# Replacements in a helical minibinder against a HmuY-like protein

The starting design was a 65-residue minibinder that rested its second and third helices against the strands and loops of a heme-binding HmuY-like protein from Cytophagales.

Target sequence: MNHLFARFSLLALFGATFTFSACSNDDNDNEVKPAEALKTETASNLAPTPSTAPTTGQPSTPRHYAFYSFATKSAVAYTDSATTKWDLAVRGTDILINGGSSGPGQGGAIVKEGLFSEVTTAPTTDYKVDAPGALAITKGSGKGWYNYNTTTHVVTPIAGRVLLIRTATGKYAKVEIVSYYKDAPATPTGTEPSGYYTFRYVYQPDGSTNLK

Starting binder: QSLLDYFQNLNAAQIHELYLEFKRQRRARGLDNDAKIDDRFIDFLFQLKDADSDAEVRAVLRRLQ

Computed backbone of the complex, before any changes:
């Protein structure tokens, strides 16, 4: 028995045409904008901060994700996790995007095959949104951003995968994970501290789809 | 300190020892012919590394037994 009364809220909210859904056509994006050269940014060593430890015999709190904002080019405090101030978050090999089950934003992701430098325009459709048990950036070796080697126990980014991100505020970015290890060693051995994300990104703050 | 510090700071050799123990415990339960054993280990490992207390670590370890 399906008891979702979302029918009630969906019908009441949208008597208007979904003109913004029609924006998925991309019909105006073939106009070449003069490139305002967006800077490729690097975030280094993004790692979960320790949770605020209970001071005494209190129940432990879950270890927090490390949250990041493309607009501010900086980490975001866990206490802002229920806001649109962050765009992606990491813990272990999991990457959350601010939307769906992970936050109140409009965020979503596409895992695209290709070279980071060759992605020059963001798509406007087909972004997956985080859901319970089903992240937009699929978990698992080979399935999303990483491979796990069960002999060496090293996690490496999959060459030629670019994370296309719709941000919490409905803007666009591209991301390439560079390393899962502290200080981004070129050839990780598994002795380095893990869970320290280094990634490159281009973020378009003007709301257009241009990522060049 | 403690279990939390240990599992958050595992190196590859320690992870390999944990992998062998994971497989040994699953064999003891008759679960060692699982084509997805490596995926299950990866999930188990990150439940340990993502735990926020020794109690949570112990809960994850108990599920292995």
């Amino acid at each position: 028995m399906n008891h979702l009364f979302a029918r009630f809220s969906l019908l009441a909210l949208f008597g208007a045409t979904f003109t913004f859904s029609a924006c998925s056509n991309d019909d105006n994006d073939n106009e070449v904008k003069p490139a305002e050269a967006l800077k490729t940014e690097t975030a280094s060593n993004l790692a979960p901060t320790p949770s605020t430890a209970p001071t005494t015999g209190q129940p432990s709190t879950p270890r927090h994700y490390a949250f990041y904002s493309f607009a501010t080019k900086s980490a975001v405090a866990y206490t802002d996790s229920a806001t649109t101030k962050w765009d992606l978050a990491v813990r272990g090999t999991d990457i959350l995007i601010n939307g769906g089950s992970s936050g109140p934003g409009q965020g979503g992701a596409i895992v695209k095959e290709g070279l980071f430098s060759e992605v020059t325009t963001a798509p406007t459709t087909d972004y997956k949104v985080d859901a319970p048990g089903a992240l937009a950036i699929t978990k698992g070796s080979g399935k999303g951003w990483y491979n796990y080697n069960t002999t060496t126990h090293v996690v490496t980014p999959i060459a030629g995968r670019v994370l296309l991100i719709r941000t919490a505020t409905g803007k666009y970015a591209k991301v390439e994970i560079v390393s899962y290890y502290k200080d981004a060693p070129a050839t990780p051995t598994g002795t380095e501290p893990s869970g320290y994300y280094t990634f490159r990104y281009v973020y378009q703050p003007d709301g257009s789809t241009n990522l060049k | 300190q403690s279990l939390l510090d240990y599992f958050q700071n595992l190196n590859a050799a320690q992870i390999h020892e944990l992998y062998l123990e994971f497989k040994r415990q699953r064999r003891a339960r008759g679960l060692d012919n699982d084509a997805k054993i490596d995926d299950r280990f990866i999930d188990f490992l990150f439940q340990l590394k993502d735990a926020d207390s020794d109690a949570e670590v112990r809960a994850v370890l108990r599920r292995l037994q």

On binder helix 2, I15, H16 and Y19 gathered around target H153, with H16 forming a hydrogen bond to it. Along helix 3, D38 lay against target T150, I42 against target Y148, and F46 against target G92, T93 and Y180, while K49 hydrogen-bonded to target S194. In the following loop, D52 met target R63 and S53 met target S60.

All structures were predicted, and every binding outcome was computed from them rather than measured. Each trial was compared with its parent, the best design up to that point.

## Trial 1: A12D and K49P

A12D and K49P in the binder were expected to lower affinity greatly. In the parent, A12 on helix 2 had no lasting contact, whereas K49 bonded to target S194. The variant could not be placed reliably, but proline lacks lysine's amino group and may also have distorted helix 3. The starting design remained the parent.

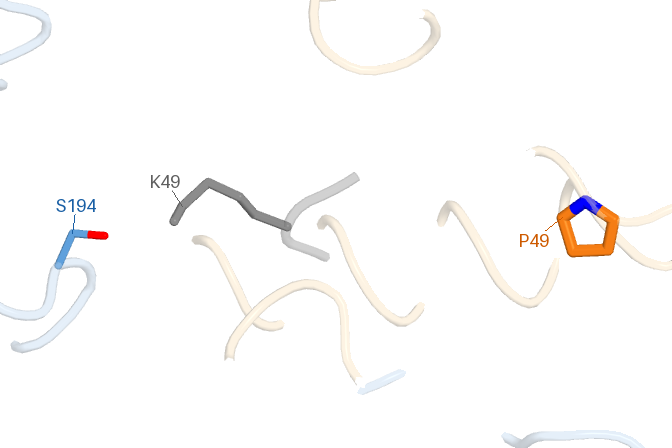
K49P near target S194, with the variant laid onto the parent's pose, the old side chain in gray, the new in orange and target residues in blue. Only one of the repeated predictions is pictured each time, with dashes for its possible hydrogen bonds; some don't hold up in repeat predictions, and the text doesn't count them.

## Trial 2: I42W and S53K

Following I42W and S53K, the binder was predicted to bind far less tightly. Tryptophan may have been too bulky where isoleucine had met target Y148, and lysine put a long, charged side chain where serine had touched target S60. No dependable pose distinguished these possibilities, and neither replacement was kept.

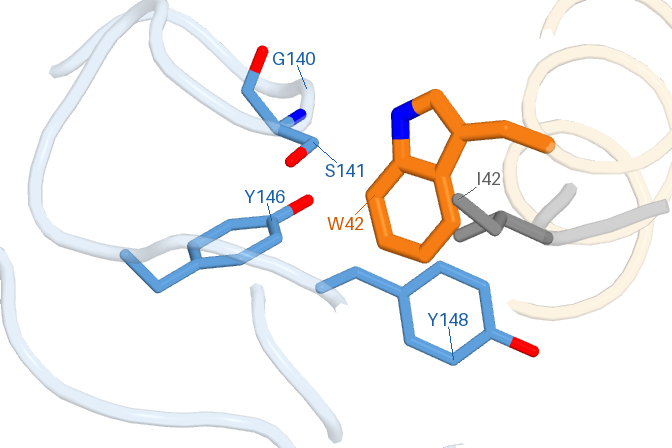
I42W with target G140, S141, Y146 and Y148.

## Trial 3: Y19H and F46I

Carrying Y19H and F46I, the binder was modelled as binding less readily. Both replacements shrank aromatic side chains, one beside target H153 and the other against target G92, T93 and Y180. Lost packing was a plausible cause, although the new contacts were uncertain. The parent was retained.

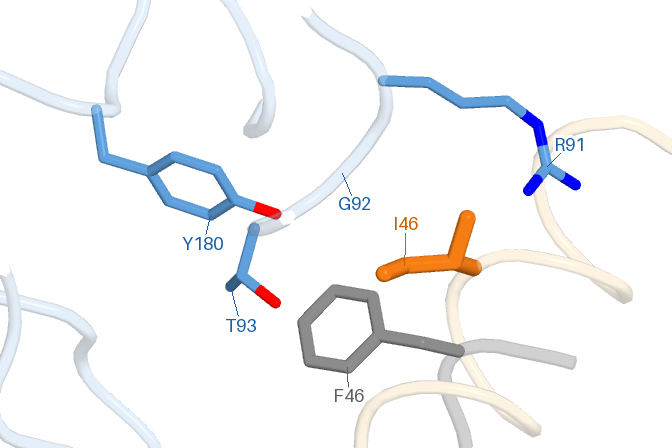
F46I with target R91, G92, T93 and Y180.

## Trial 4: F46Y and K49P

For the F46Y and K49P variant, the predicted strength of binding shrank. Tyrosine added a hydroxyl to the ring facing target G92, and proline again removed the side chain that had reached target S194. With no reliable placement, their effects could not be separated, and both were discarded.

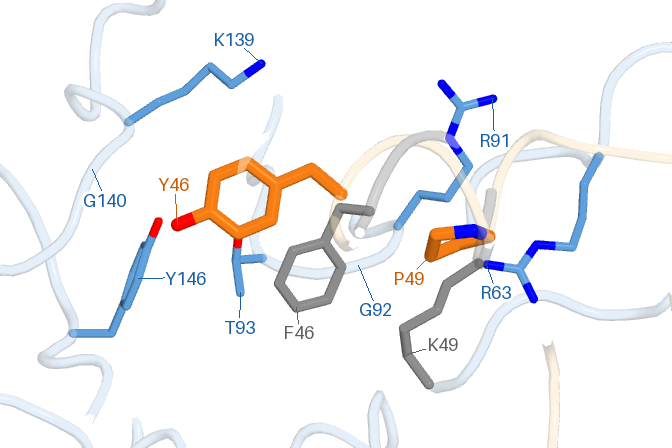
F46Y and K49P laid onto the parent's pose, with target R63, G92, T93, K139 and Y146.

## Trial 5: I15V, I42F and D50A

Computed against the parent, I15V, I42F and D50A were strongly negative for binding and were dropped. Valine shortened a side chain touching target H153, phenylalanine enlarged the one against target Y148, and alanine removed a helix 3 carboxylate that had grazed target R63 and G92. The pose was uncertain, but this result and trial 2 both fitted limited room at binder position 42.

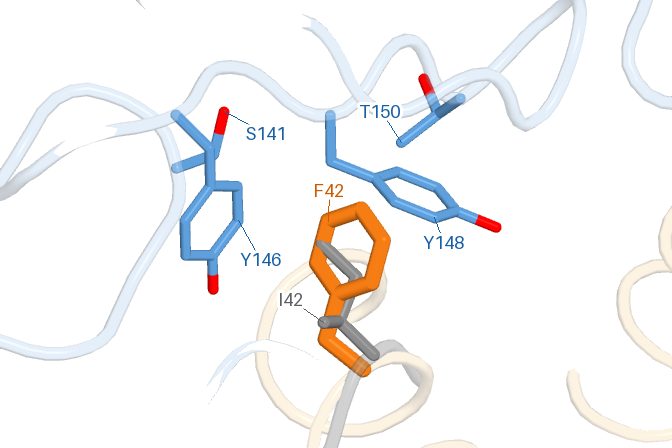
I42F laid onto the parent's pose, with target S141, Y146, Y148 and T150.

## Trial 6: A12D, H16E and D52M

A12D, H16E and D52M were expected to reduce affinity sharply. Helix 2 gained negative charge and lost the ring that had lain against target H153, while the loop lost its acid beside target R63. Any of these might have mattered, and no trustworthy complex emerged to show which. The parent stood.

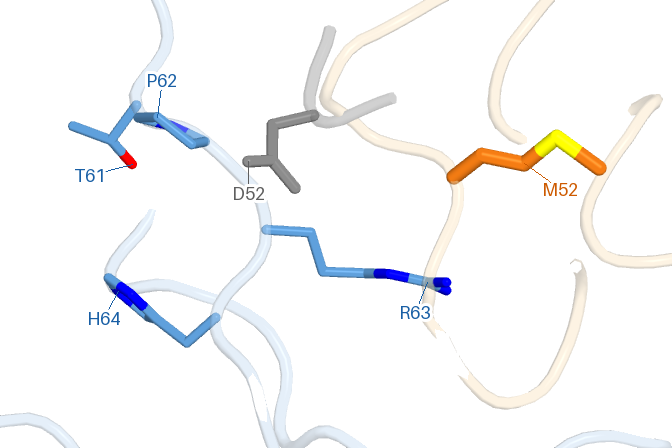
D52M superimposed on the parent's pose, with target T61, P62, R63 and H64.

## Trial 7: N11S, D50S and D52G

After N11S, D50S and D52G, much looser binding was predicted, and the variant was set aside. Binder N11, in a loop, had only brushed target T191. The other replacements removed aspartates near target R63, perhaps weakening attraction to that arginine, and glycine may have made the loop more flexible. The variant's own contacts could not be established.

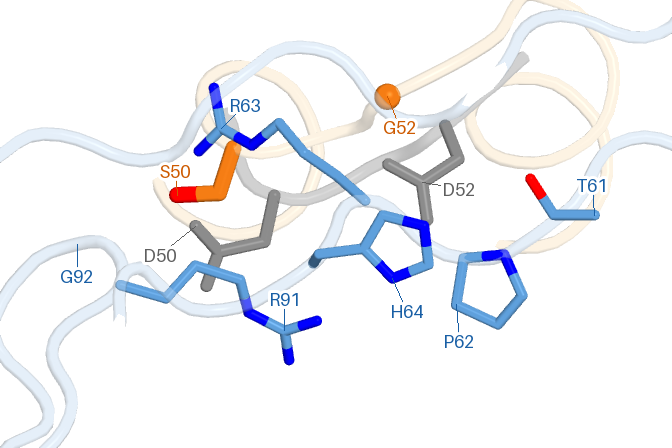
D52G and D50S laid onto the parent's pose, with target P62, R63, R91 and G92.

## Trial 8: Q8A, H16L and D52M

With Q8A, H16L and D52M, the modelled binder engaged the target far less readily and had no well-defined position on it. Q8, on binder helix 1, had made no consistent contact. Suspicion therefore fell on leucine, whose side chain cannot hydrogen-bond to target H153, and on methionine, which offers target R63 no opposite charge. None was carried forward.

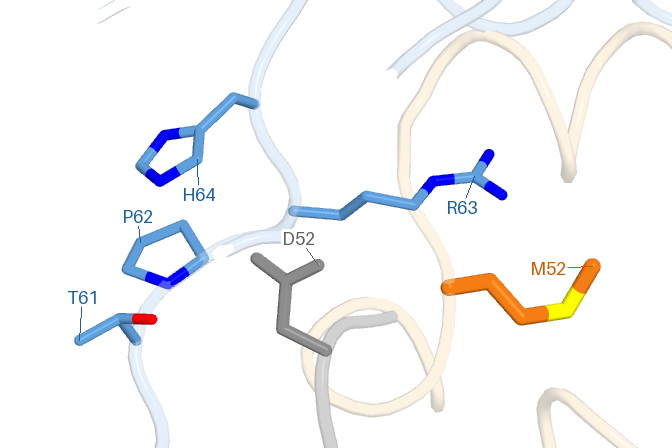
D52M overlaid on the parent's pose, beside target T61, P62, R63 and H64.

## Trial 9: F41L and D52A

For the F41L and D52A variant, computed binding strength declined, so the parent stayed. F41 on helix 3 had lightly touched target Y148 and H153, and leucine may have filled that space less well. Alanine also removed the loop's charge near target R63. Both explanations remained tentative without a credible pose.

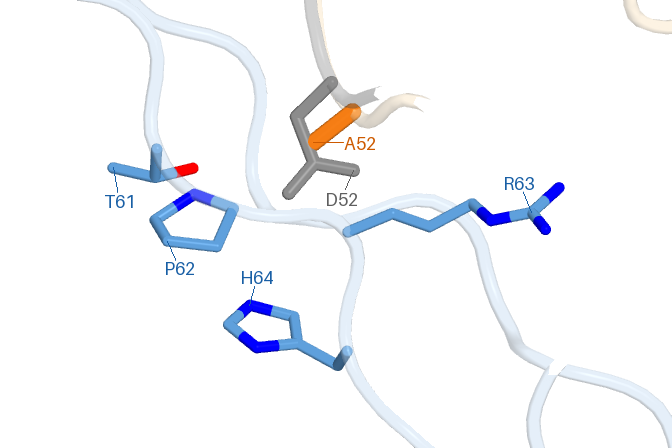
D52A laid onto the parent's pose, with target T61, P62, R63 and H64.

## Trial 10: H16L, F46Y and D52M

Relative to the parent, the computed effect of H16L, F46Y and D52M was very unfavorable for binding. The replacements altered the partners of target H153, Y180 and R63 together, and the resulting arrangement was unclear. The large loss shared with trial 8 suggested that H16L, D52M or both were poorly tolerated. The variant was not kept.

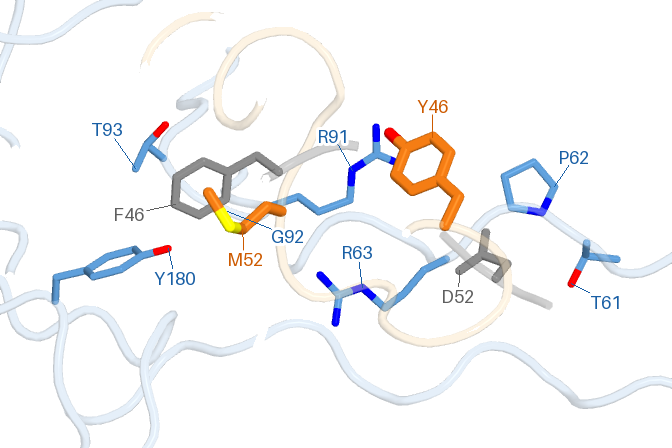
D52M and F46Y laid onto the parent's pose, with target R63, G92, T93 and Y180.

## Trial 11: K49D and D52M

K49D and D52M were expected to lower affinity substantially, leaving the parent in place. Aspartate reversed the charge at binder position 49 and may have been too short to reach target S194. No secure pose was found, and because every earlier variant containing D52M had also fared much worse, the cost of K49D itself was unknown.

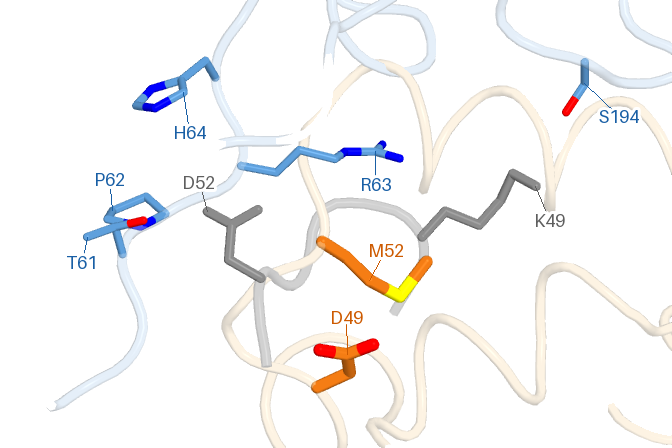
D52M and K49D laid onto the parent's pose, with target P62, R63, H64 and S194.

## Trial 12: Q8S and A12D

Following Q8S and A12D, the binder was predicted to hold the target much less tightly, and neither was retained. The old contacts did not explain this, since neither position had a steady partner, and the new ones were unresolved. A12D had also accompanied large losses in trials 1 and 6, hinting that a carboxylate was unwelcome at the start of helix 2.

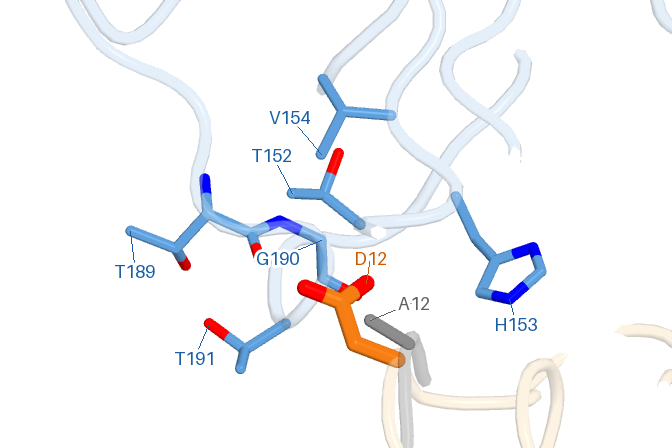
A12D laid onto the parent's pose, with target T152, H153, V154, T189, G190 and T191.

## Trial 13: Y19I and S53F

Bearing Y19I and S53F, the binder was predicted to associate far less readily. Isoleucine removed a flat ring from beside target H153, while phenylalanine may have crowded the loop's contact with target S60. The complex was too uncertain to confirm either effect, and the starting design continued as parent.

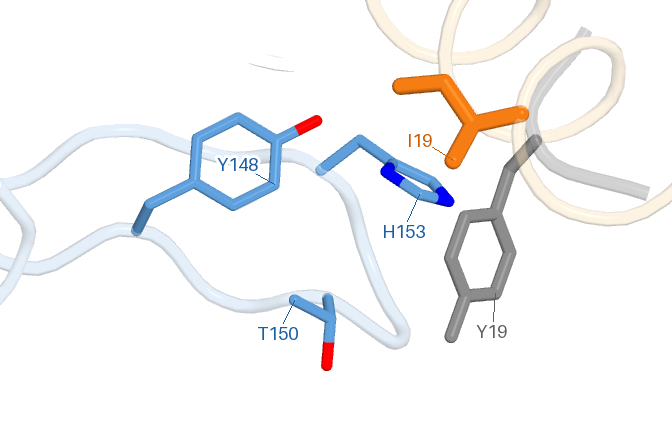
Y19I laid onto the parent's pose, with target Y148, T150 and H153.

## Trial 14: H16Q and F46H

For the H16Q and F46H variant, the predicted strength of binding grew greatly. Binder Q16 kept the hydrogen bond to target H153 but lost histidine's packing. Binder H46 still lay against target G92, no longer packed against T93 and Y180, and hydrogen-bonded to both the backbone and side chain of target S194. Histidine's ring nitrogens probably suited this polar loop, satisfying groups that phenylalanine could only cover.

The pose also shifted: binder I15 gained packing with target T191, F41 settled against target H153, and K49 bonded to the backbone of target G190. Neither replacement was tested alone, and both passed into the new parent.

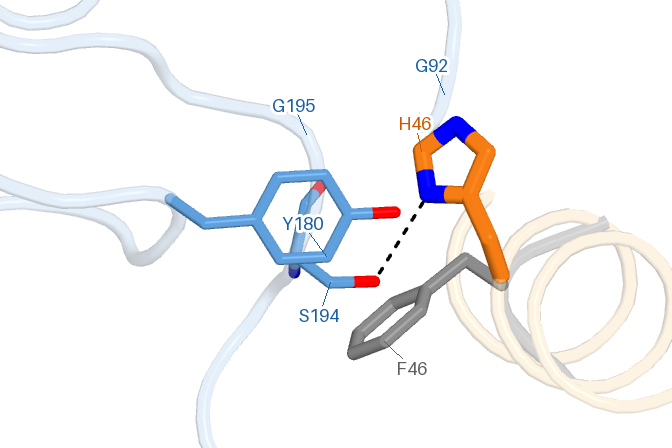
F46H with target G92, Y180, S194 and G195, the old binder laid onto the new pose.

## Trial 15: Q16H, D50S and R62E

Computed against the new parent, Q16H, D50S and R62E were positive for binding and were kept. Restoring binder H16 recovered packing against target H153 while preserving the hydrogen bond. Binder S50 gave up the salt bridge that D50 had formed with target R63 in this parent, but its backbone still bonded to that arginine. Position 62, on binder helix 4, had no stable contact before or after. The recovered packing offered a likely explanation, although no variant isolated it.

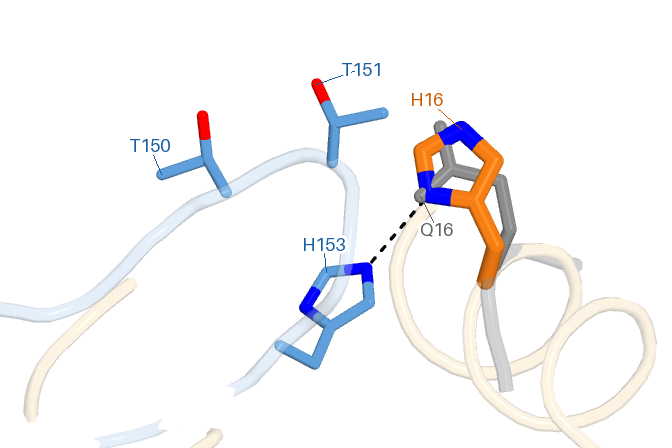
Q16H with target T150, T151 and H153.

## The design carrying F46H, D50S and R62E

The variant from trial 15 was the best overall, with a confidently modelled interface and far better predicted binding than the start. Because position 16 had reverted, only F46H, D50S and R62E remained.

Final binder: QSLLDYFQNLNAAQIHELYLEFKRQRRARGLDNDAKIDDRFIDFLHQLKSADSDAEVRAVLERLQ

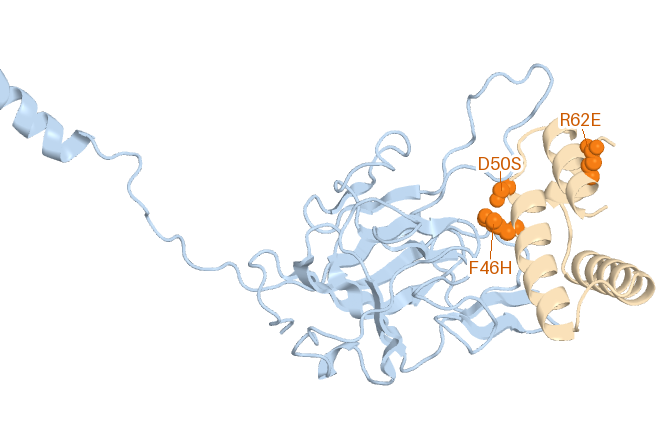
The whole final complex, with the target in pale blue, the binder in pale orange and the side chains of F46H, D50S and R62E as orange spheres.

The predictions favored a compact ring capable of hydrogen bonding at binder position 46, where histidine finally bonded to target S194 and the backbone of target G92. Both improved designs carried it, whereas variants with isoleucine or tyrosine there lost ground. Around target H153, they favored binder H16 supported by hydrophobic I15 and aromatic Y19 and F41. Target Y148 was met by binder D38 and the moderately sized I42, while the long, basic K49 reached the backbone of target G190 and E192.

Acidic side chains suited target R63, which formed modelled salt bridges with binder D52 and E56. Serine was acceptable at binder position 50 in the design that kept both. Nearby, the binder's own R63 hydrogen-bonded to target T61. Binder D43 paired with target K139, though it lay close to the like charge of target D94.

Since replacements always came in groups, the warnings were inferences. The predictions disfavored variants that removed binder D52, put large aromatics at 42, replaced K49 with proline or aspartate, introduced aspartate at 12, put leucine or glutamate at 16, shrank Y19 or enlarged S53.